# Side-chain replacements in a minibinder against duck acyl-CoA-binding protein

A surface that mixes hydrophobic side chains with lysines poses a chemical problem: a binder must cover the nonpolar groups without leaving the charges beside them stripped of water and unpaired. The site examined here, on acyl-CoA-binding protein from Anas platyrhynchos, is such a surface. All structures and binding effects, however plausible, were computed rather than measured.

Target sequence: MFQAHLLRGTLTLSFFLHQADFDEAAEEVKKLKTRPTDEELKELYGFYKQATVGDINIECPGMLDLKGKAKWEAWNLKKGISKEDAMNAYISKAKTMVEKYGI

Starting minibinder, 89 residues: SEEEELEGLSPEERAQIRGIIEELEKALARDKDYDPFDSEEQIERNYEEIAEMLLKEYGGTPAFRRALEATLERFKRRSLEQLRRRRRQ

Here is the predicted structure of the unmutated complex.
């Protein structure tokens, strides 16, 4: 089954099974009782963008846009990770955040 | 106001502050994506870092420093208001 999904491209059984978990994980992260560390948030953001968009497709923001640069860097670090792998990494990381910080 | 911020500056200093304002406007305009983890504390820290960077780059007279600090305070308040508005939606 999984070998066949590599031959078909954009839609696979694996993709459908992970999308619902991904959406749920994203909703739970919004409900965390305690704000994760900046590094934990960078990982979540980077995997989120890599999963939803794929490889980074914007230029690094200007010198004074510190928030934009931090987000850009978090996403850029995930360049090359497939959307499916980024989705699974996001789900795993989000679950860890829910266990650590509560909802 | 911007006009009050520029009061007492040389033409060169006024151009420098206006260039900084232009860059801050671009940054604020690009900050449209919802991010539930944006925080007021991070906005505060970012503007402190921006101030340190710009004072190191330009140095400046006391008038320039006052103008820069006033400008950054105004943009910080705008950034905080933008964040608070998103959270209410």
């Amino acid at each position: 089954m999984f070998q066949a999904h590599l031959l078909r491209g954009t839609l696979t059984l694996s993709f459908f099974l992970h999308q619902a978990d991904f959406d749920e994980a994203a909703e739970e992260v919004k409900k965390l009782k305690t704000r994760p560390t900046d590094e934990e948030l960078k990982e979540l953001y980077g995997f989120y963008k890599q999963a939803t968009v794929g490889d980074i497709n914007i230029e690094c923001p200007g010198m004074l846009d510190l928030k934009g640069k931090a987000k850009w860097e978090a996403w850029n670090l995930k360049k090359g990770i497939s959307k499916e792998d980024a989705m699974n990494a996001y789900i795993s990381k989000a679950k860890t955040m829910v266990e650590k910080y509560g909802i | 106001s911007e006009e009050e911020e520029l009061e007492g500056l040389s033409p060169e200093e006024r151009a420098q502050i206006r260039g900084i304002i232009e860059e801050l406007e671009k940054a604020l305009a690009r900050d449209k994506d919802y991010d539930p983890f944006d925080s007021e504390e991070q906005i505060e820290r970012n503007y402190e870092e921006i101030a340190e960077m710009l004072l190191k780059e330009y140095g400046g007279t006391p008038a320039f420093r006052r103008a820069l600090e006033a400008t950054l305070e105004r943009f910080k308040r705008r950034s905080l208001e933008q964040l608070r508005r998103r959270r209410r939606q």

At the start, binder helices 2 and 3 lay against target M63 to L66, while the loop between them reached target K67, K71 and a nonpolar patch around L41. Each trial was made on, and compared with, the best design so far, called the baseline.

## The loop and the neighbouring helices

In trial 1, the model estimated that L24->Q/F37->Q diminished binding. Binder L24 had rested against target L64, whereas glutamine hydrogen-bonded to that residue's backbone. Binder F37 had covered target V29, L32, P36 and L41; of these, Q37 kept only L41, while also reaching target K42. Lost hydrophobic coverage was a likely cause, although neither replacement was tested alone.

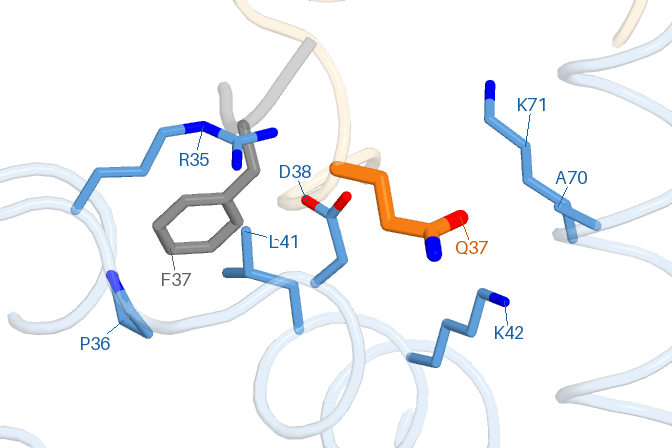
F37->Q near target R35, P36, L41 and K42, with the old side chain gray, the new one orange and target residues blue. In every panel, a dashed line is a polar contact in that particular model; the description keeps to bonds found in a majority of the models.

The predicted outcome for R87->L in trial 2 was probably a loss. Neither side chain at this helix 4 position made steady contact with the target. Elsewhere, binder D38 lost its salt bridge to target K71 while other contacts formed, leaving no clear explanation.

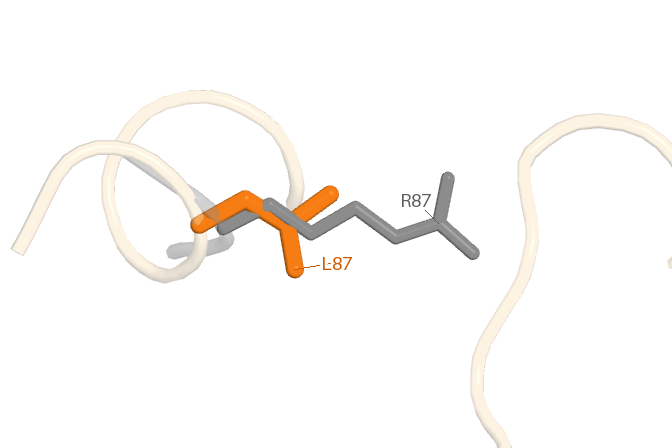
R87->L, with no target residue near enough to be drawn.

In trial 3, F37->L/D38->E made the modelled binder less adherent. The smaller leucine still met target V29 and L41 but no longer L32 or P36. Binder E38 kept the salt bridge to target K67 and gave up that to K71. Either change could have been responsible, and the starting design remained the baseline.

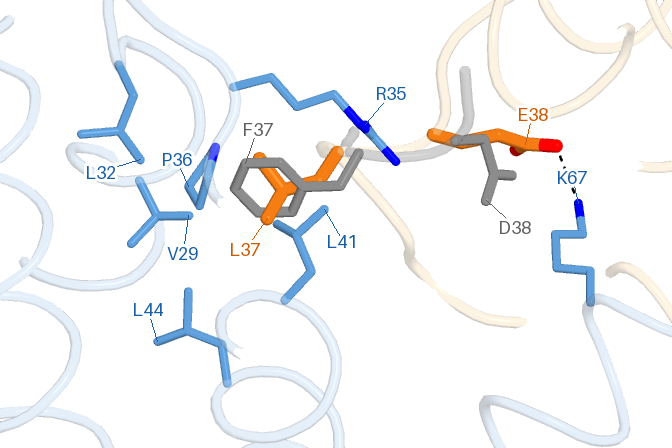
F37->L/D38->E with target V29, L32, P36, L41 and K67.

With R30->S/N46->D in trial 4, predicted binding improved slightly. On helix 2, binder R30 had touched target P61 and formed a salt bridge with target D65; serine hydrogen-bonded to D65 instead. On helix 3, binder D46 lay against target L66, as asparagine had. Both replacements made the binder more negative, which may have suited the lysine-rich site, but their contributions were not separated. Both were carried forward.

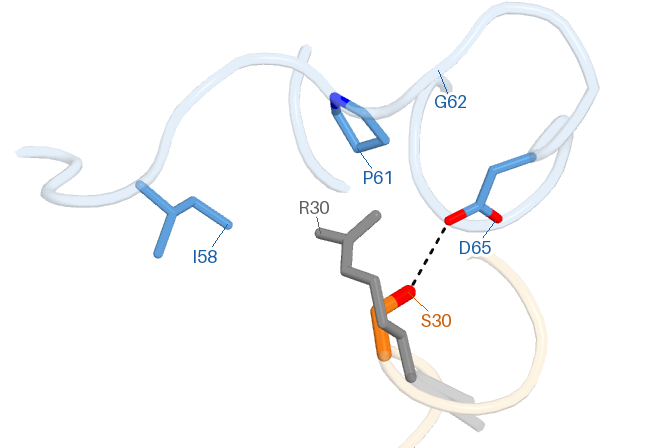
R30->S with target I58, P61, G62 and D65.

In trial 5, D35->W emerged as a gain for computed binding. The binder's loop aspartate had formed a salt bridge with target K71. Tryptophan instead lay against target L44, Y45, Y48 and K71, and nearby binder D33 gained hydrogen bonds to Y45 and K71. The broad indole ring presumably buried enough nonpolar surface to outweigh the lost ion pair. W35 joined the baseline.

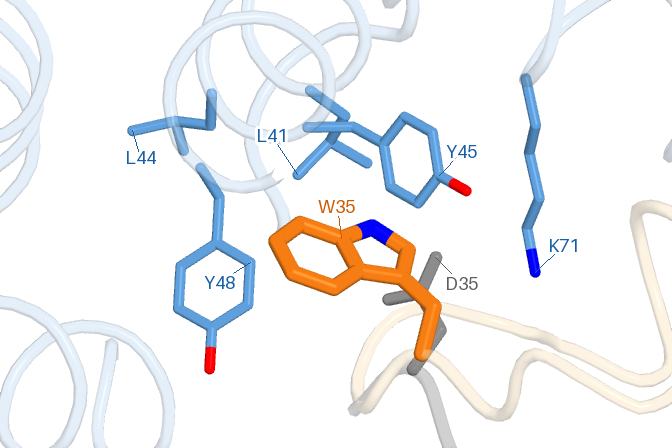
D35->W with target L41, L44, Y45, Y48 and K71.

## The helix faces beside target L64 to K67

Trial 6, D46->L, was predicted to underperform the baseline by a wide margin. Leucine touched target L66 as aspartate had, but binder D31 switched its salt bridge from target K67 to K71, and binder W35 lost target L44. The local packing did not explain so large a loss. A polar group may have been preferable this close to target K67.

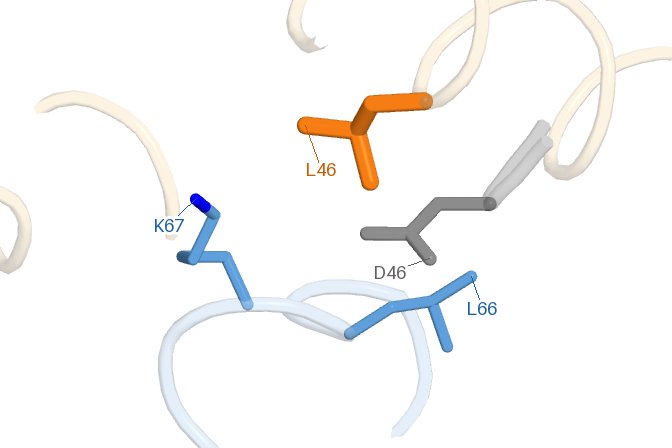
D46->L with target L66 and K67.

In trial 7, the model estimated that A27->R greatly diminished binding. Binder A27 had sat against target D65, and with arginine the complex could not be placed reliably. A salt bridge to D65 might seem attractive, but the space probably could not accommodate a long side chain. The baseline was unchanged.

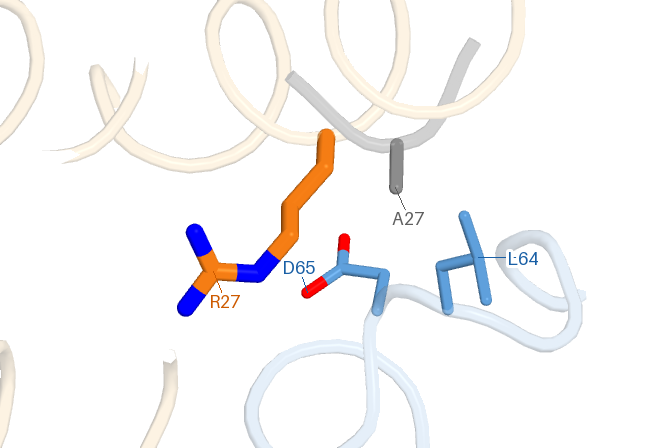
A27->R with target L64 and D65.

## The loop near target Y45 and the rim near target M63

The computed outcome for D33->E in trial 8 was a gain. Binder D33 had touched and hydrogen-bonded to target Y45 and paired with target K49. Glutamate preserved these interactions and exchanged a backbone hydrogen bond to target K71 for a salt bridge. Its extra methylene apparently brought the carboxylate within reach of both lysines. E33 was retained.

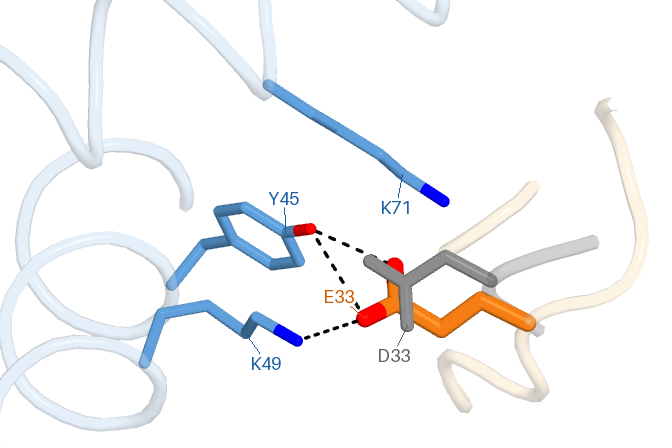
D33->E with target Y45, K49 and K71.

In trial 9, W35->Y left the binder with a far weaker predicted hold on the target. Tyrosine touched target Y45 and hydrogen-bonded to its backbone, but lacked tryptophan's contacts with target L44, Y48 and K71. Binder E33 also lost its bridge to K71. Aromatic character alone seemed insufficient, perhaps because a single ring could not span the patch.

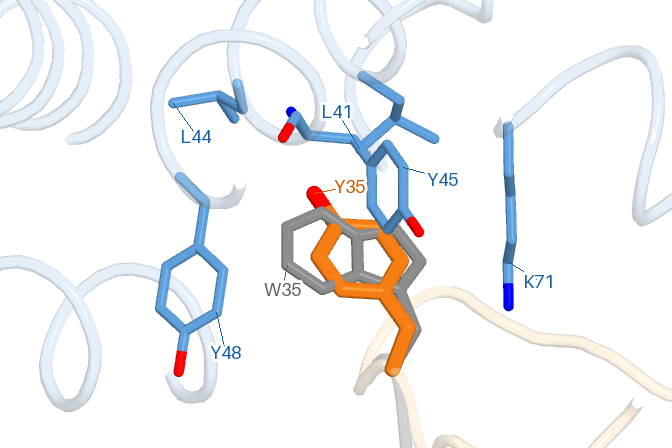
W35->Y with target L41, L44, Y45, Y48 and K71.

With E57->V in trial 10, modelled binding suffered. Neither residue at this helix 3 position engaged the target steadily, yet binder I50 and L54 lost target L64, and binder E33 lost its bridge to target K71. The effect was probably indirect, since valine favors helices less than glutamate does and carries no negative charge.

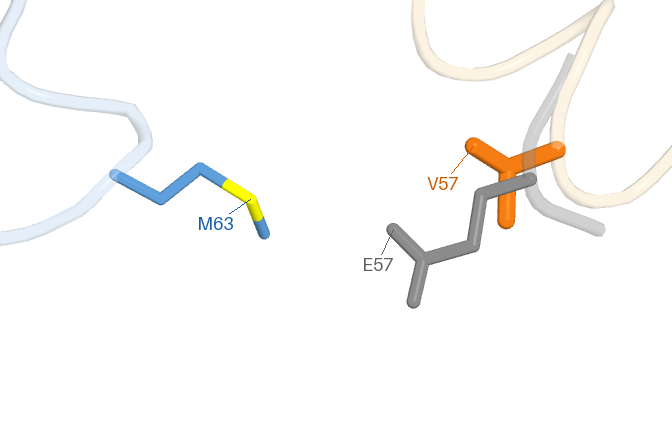
E57->V with target M63.

In trial 11, W35->R amounted to a large loss for predicted binding. Arginine only grazed target K71 and left the tryptophan's other partners, target L44, Y45 and Y48, untouched. The hydrogen bonds from binder S30 to target D65 and from binder E33 to target Y45 also disappeared. A flexible cation was presumably a poor substitute for an indole beside a lysine.

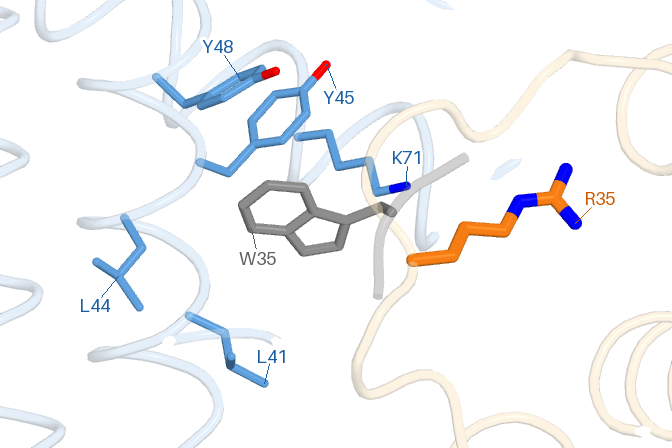
W35->R with target L41, L44, Y45, Y48 and K71.

## Helix 3 and the preceding loop

Trial 12, Q42->N/I50->D, fell short of the baseline in predicted binding. Binder position 42 made only marginal contact before and after. Binder D50 still lay against target L64 and L66, but placed a carboxylate where isoleucine had offered hydrocarbon. Desolvating that charge was a plausible cost, although the paired replacement prevented a firm assignment.

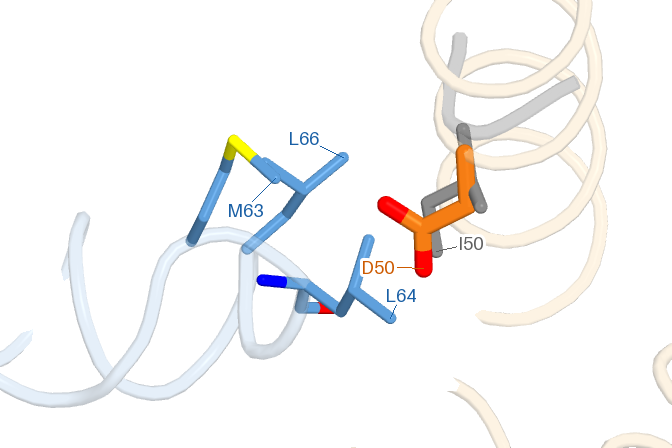
I50->D with target M63, L64 and L66.

In trial 13, the model estimated that E33->N/W35->D sharply diminished binding. Asparagine kept none of the glutamate's contacts with target Y45, K49 and K71. Binder D35 recovered its original salt bridge to K71 at the expense of the tryptophan's packing. The result was consistent with trials 5 and 8, which had changed these positions individually.

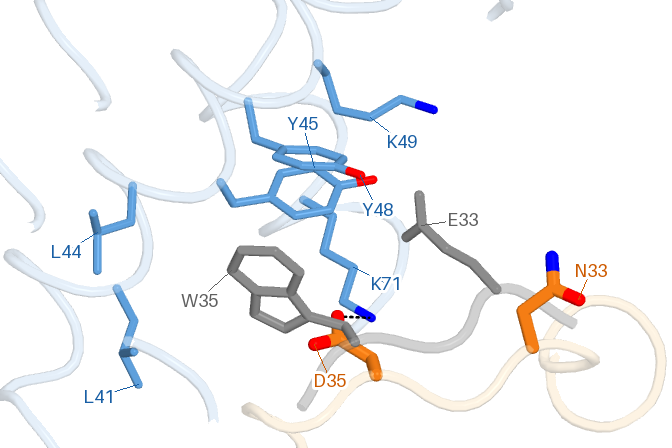
E33->N/W35->D with target L44, Y45, Y48, K49 and K71.

The predicted outcome for F37->M/I50->S in trial 14 was a large loss. Methionine retained target V29 and L41 but traded L32 for P36, and serine scarcely reached the isoleucine's partners, target L64 and L66. Binder E33 and W35 also shed contacts. Loosening both hydrophobic regions at once may have accounted for the size of the effect.

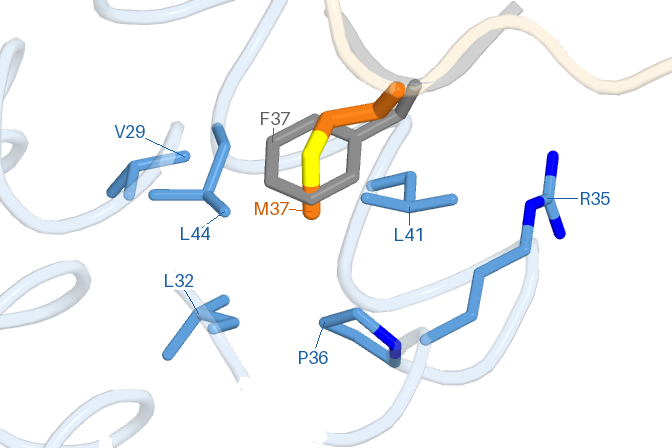
F37->M with target V29, L32, R35, P36 and L41.

In trial 15, D46->F made the modelled binder far less adherent. Aspartate had rested against target L66, whereas the phenylalanine variant gave no dependable binding arrangement from which to read contacts. Together with trial 6, this suggested that the position favored a small polar residue despite its nonpolar neighbour. The replacement was discarded.

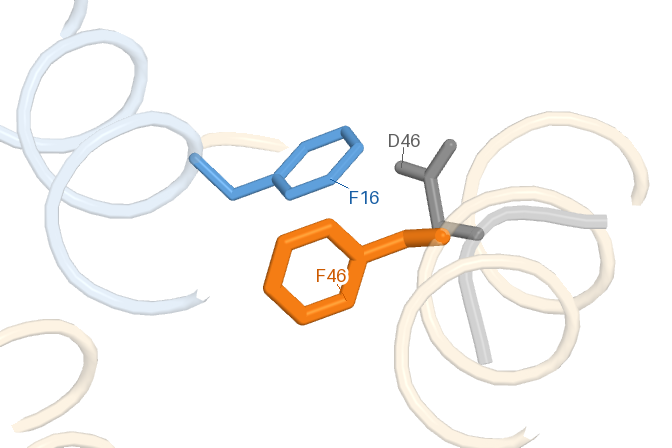
D46->F with target F16, the old binder laid onto the new pose.

## The whole interface

The best design was the product of trial 8 and carried R30->S/D33->E/D35->W/N46->D. Its predicted binding was far better than that of the starting design, and its interface was modelled with confidence.

Final sequence: SEEEELEGLSPEERAQIRGIIEELEKALASDKEYWPFDSEEQIERDYEEIAEMLLKEYGGTPAFRRALEATLERFKRRSLEQLRRRRRQ

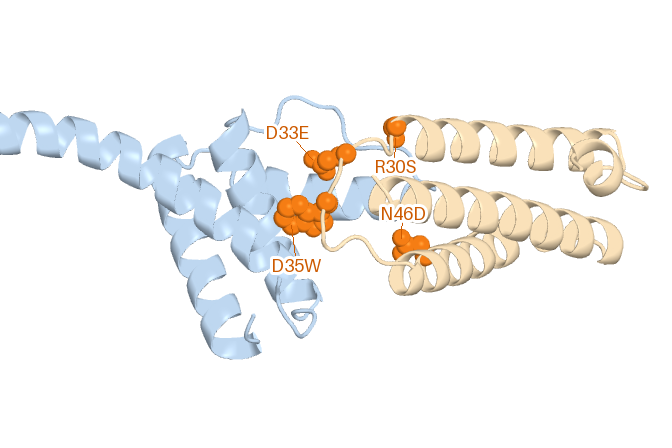
The final complex, with the target pale blue, the binder pale orange and side chains that differ from the start as orange spheres.

Against this target, the predictions favored a binder loop that combined large aromatic residues with acids. Binder position 35 did best as tryptophan, spanning target L44, Y45, Y48 and K71, which tyrosine, arginine and aspartate failed to do. Binder position 33 did best as glutamate, long enough to pair with target K49 and K71. Binder F37 covered target V29, L32 and L41, while binder D31 and D38 paired with target K67, although none of these was tested in isolation.

On the helices, the favored design kept nonpolar binder L24, I50, M53 and L54 around target M63, L64 and L66, and small binder A27 and S30 beside target D65. Binder position 46 suited aspartate or asparagine. The predictions argued against arginine at binder position 27, hydrophobic residues at 46 and, on the evidence of paired replacements, polar residues at 24, 37 and 50. They also advised caution in exchanging charged helix residues for hydrophobic ones, even at binder positions such as 57 that did not steadily touch the target.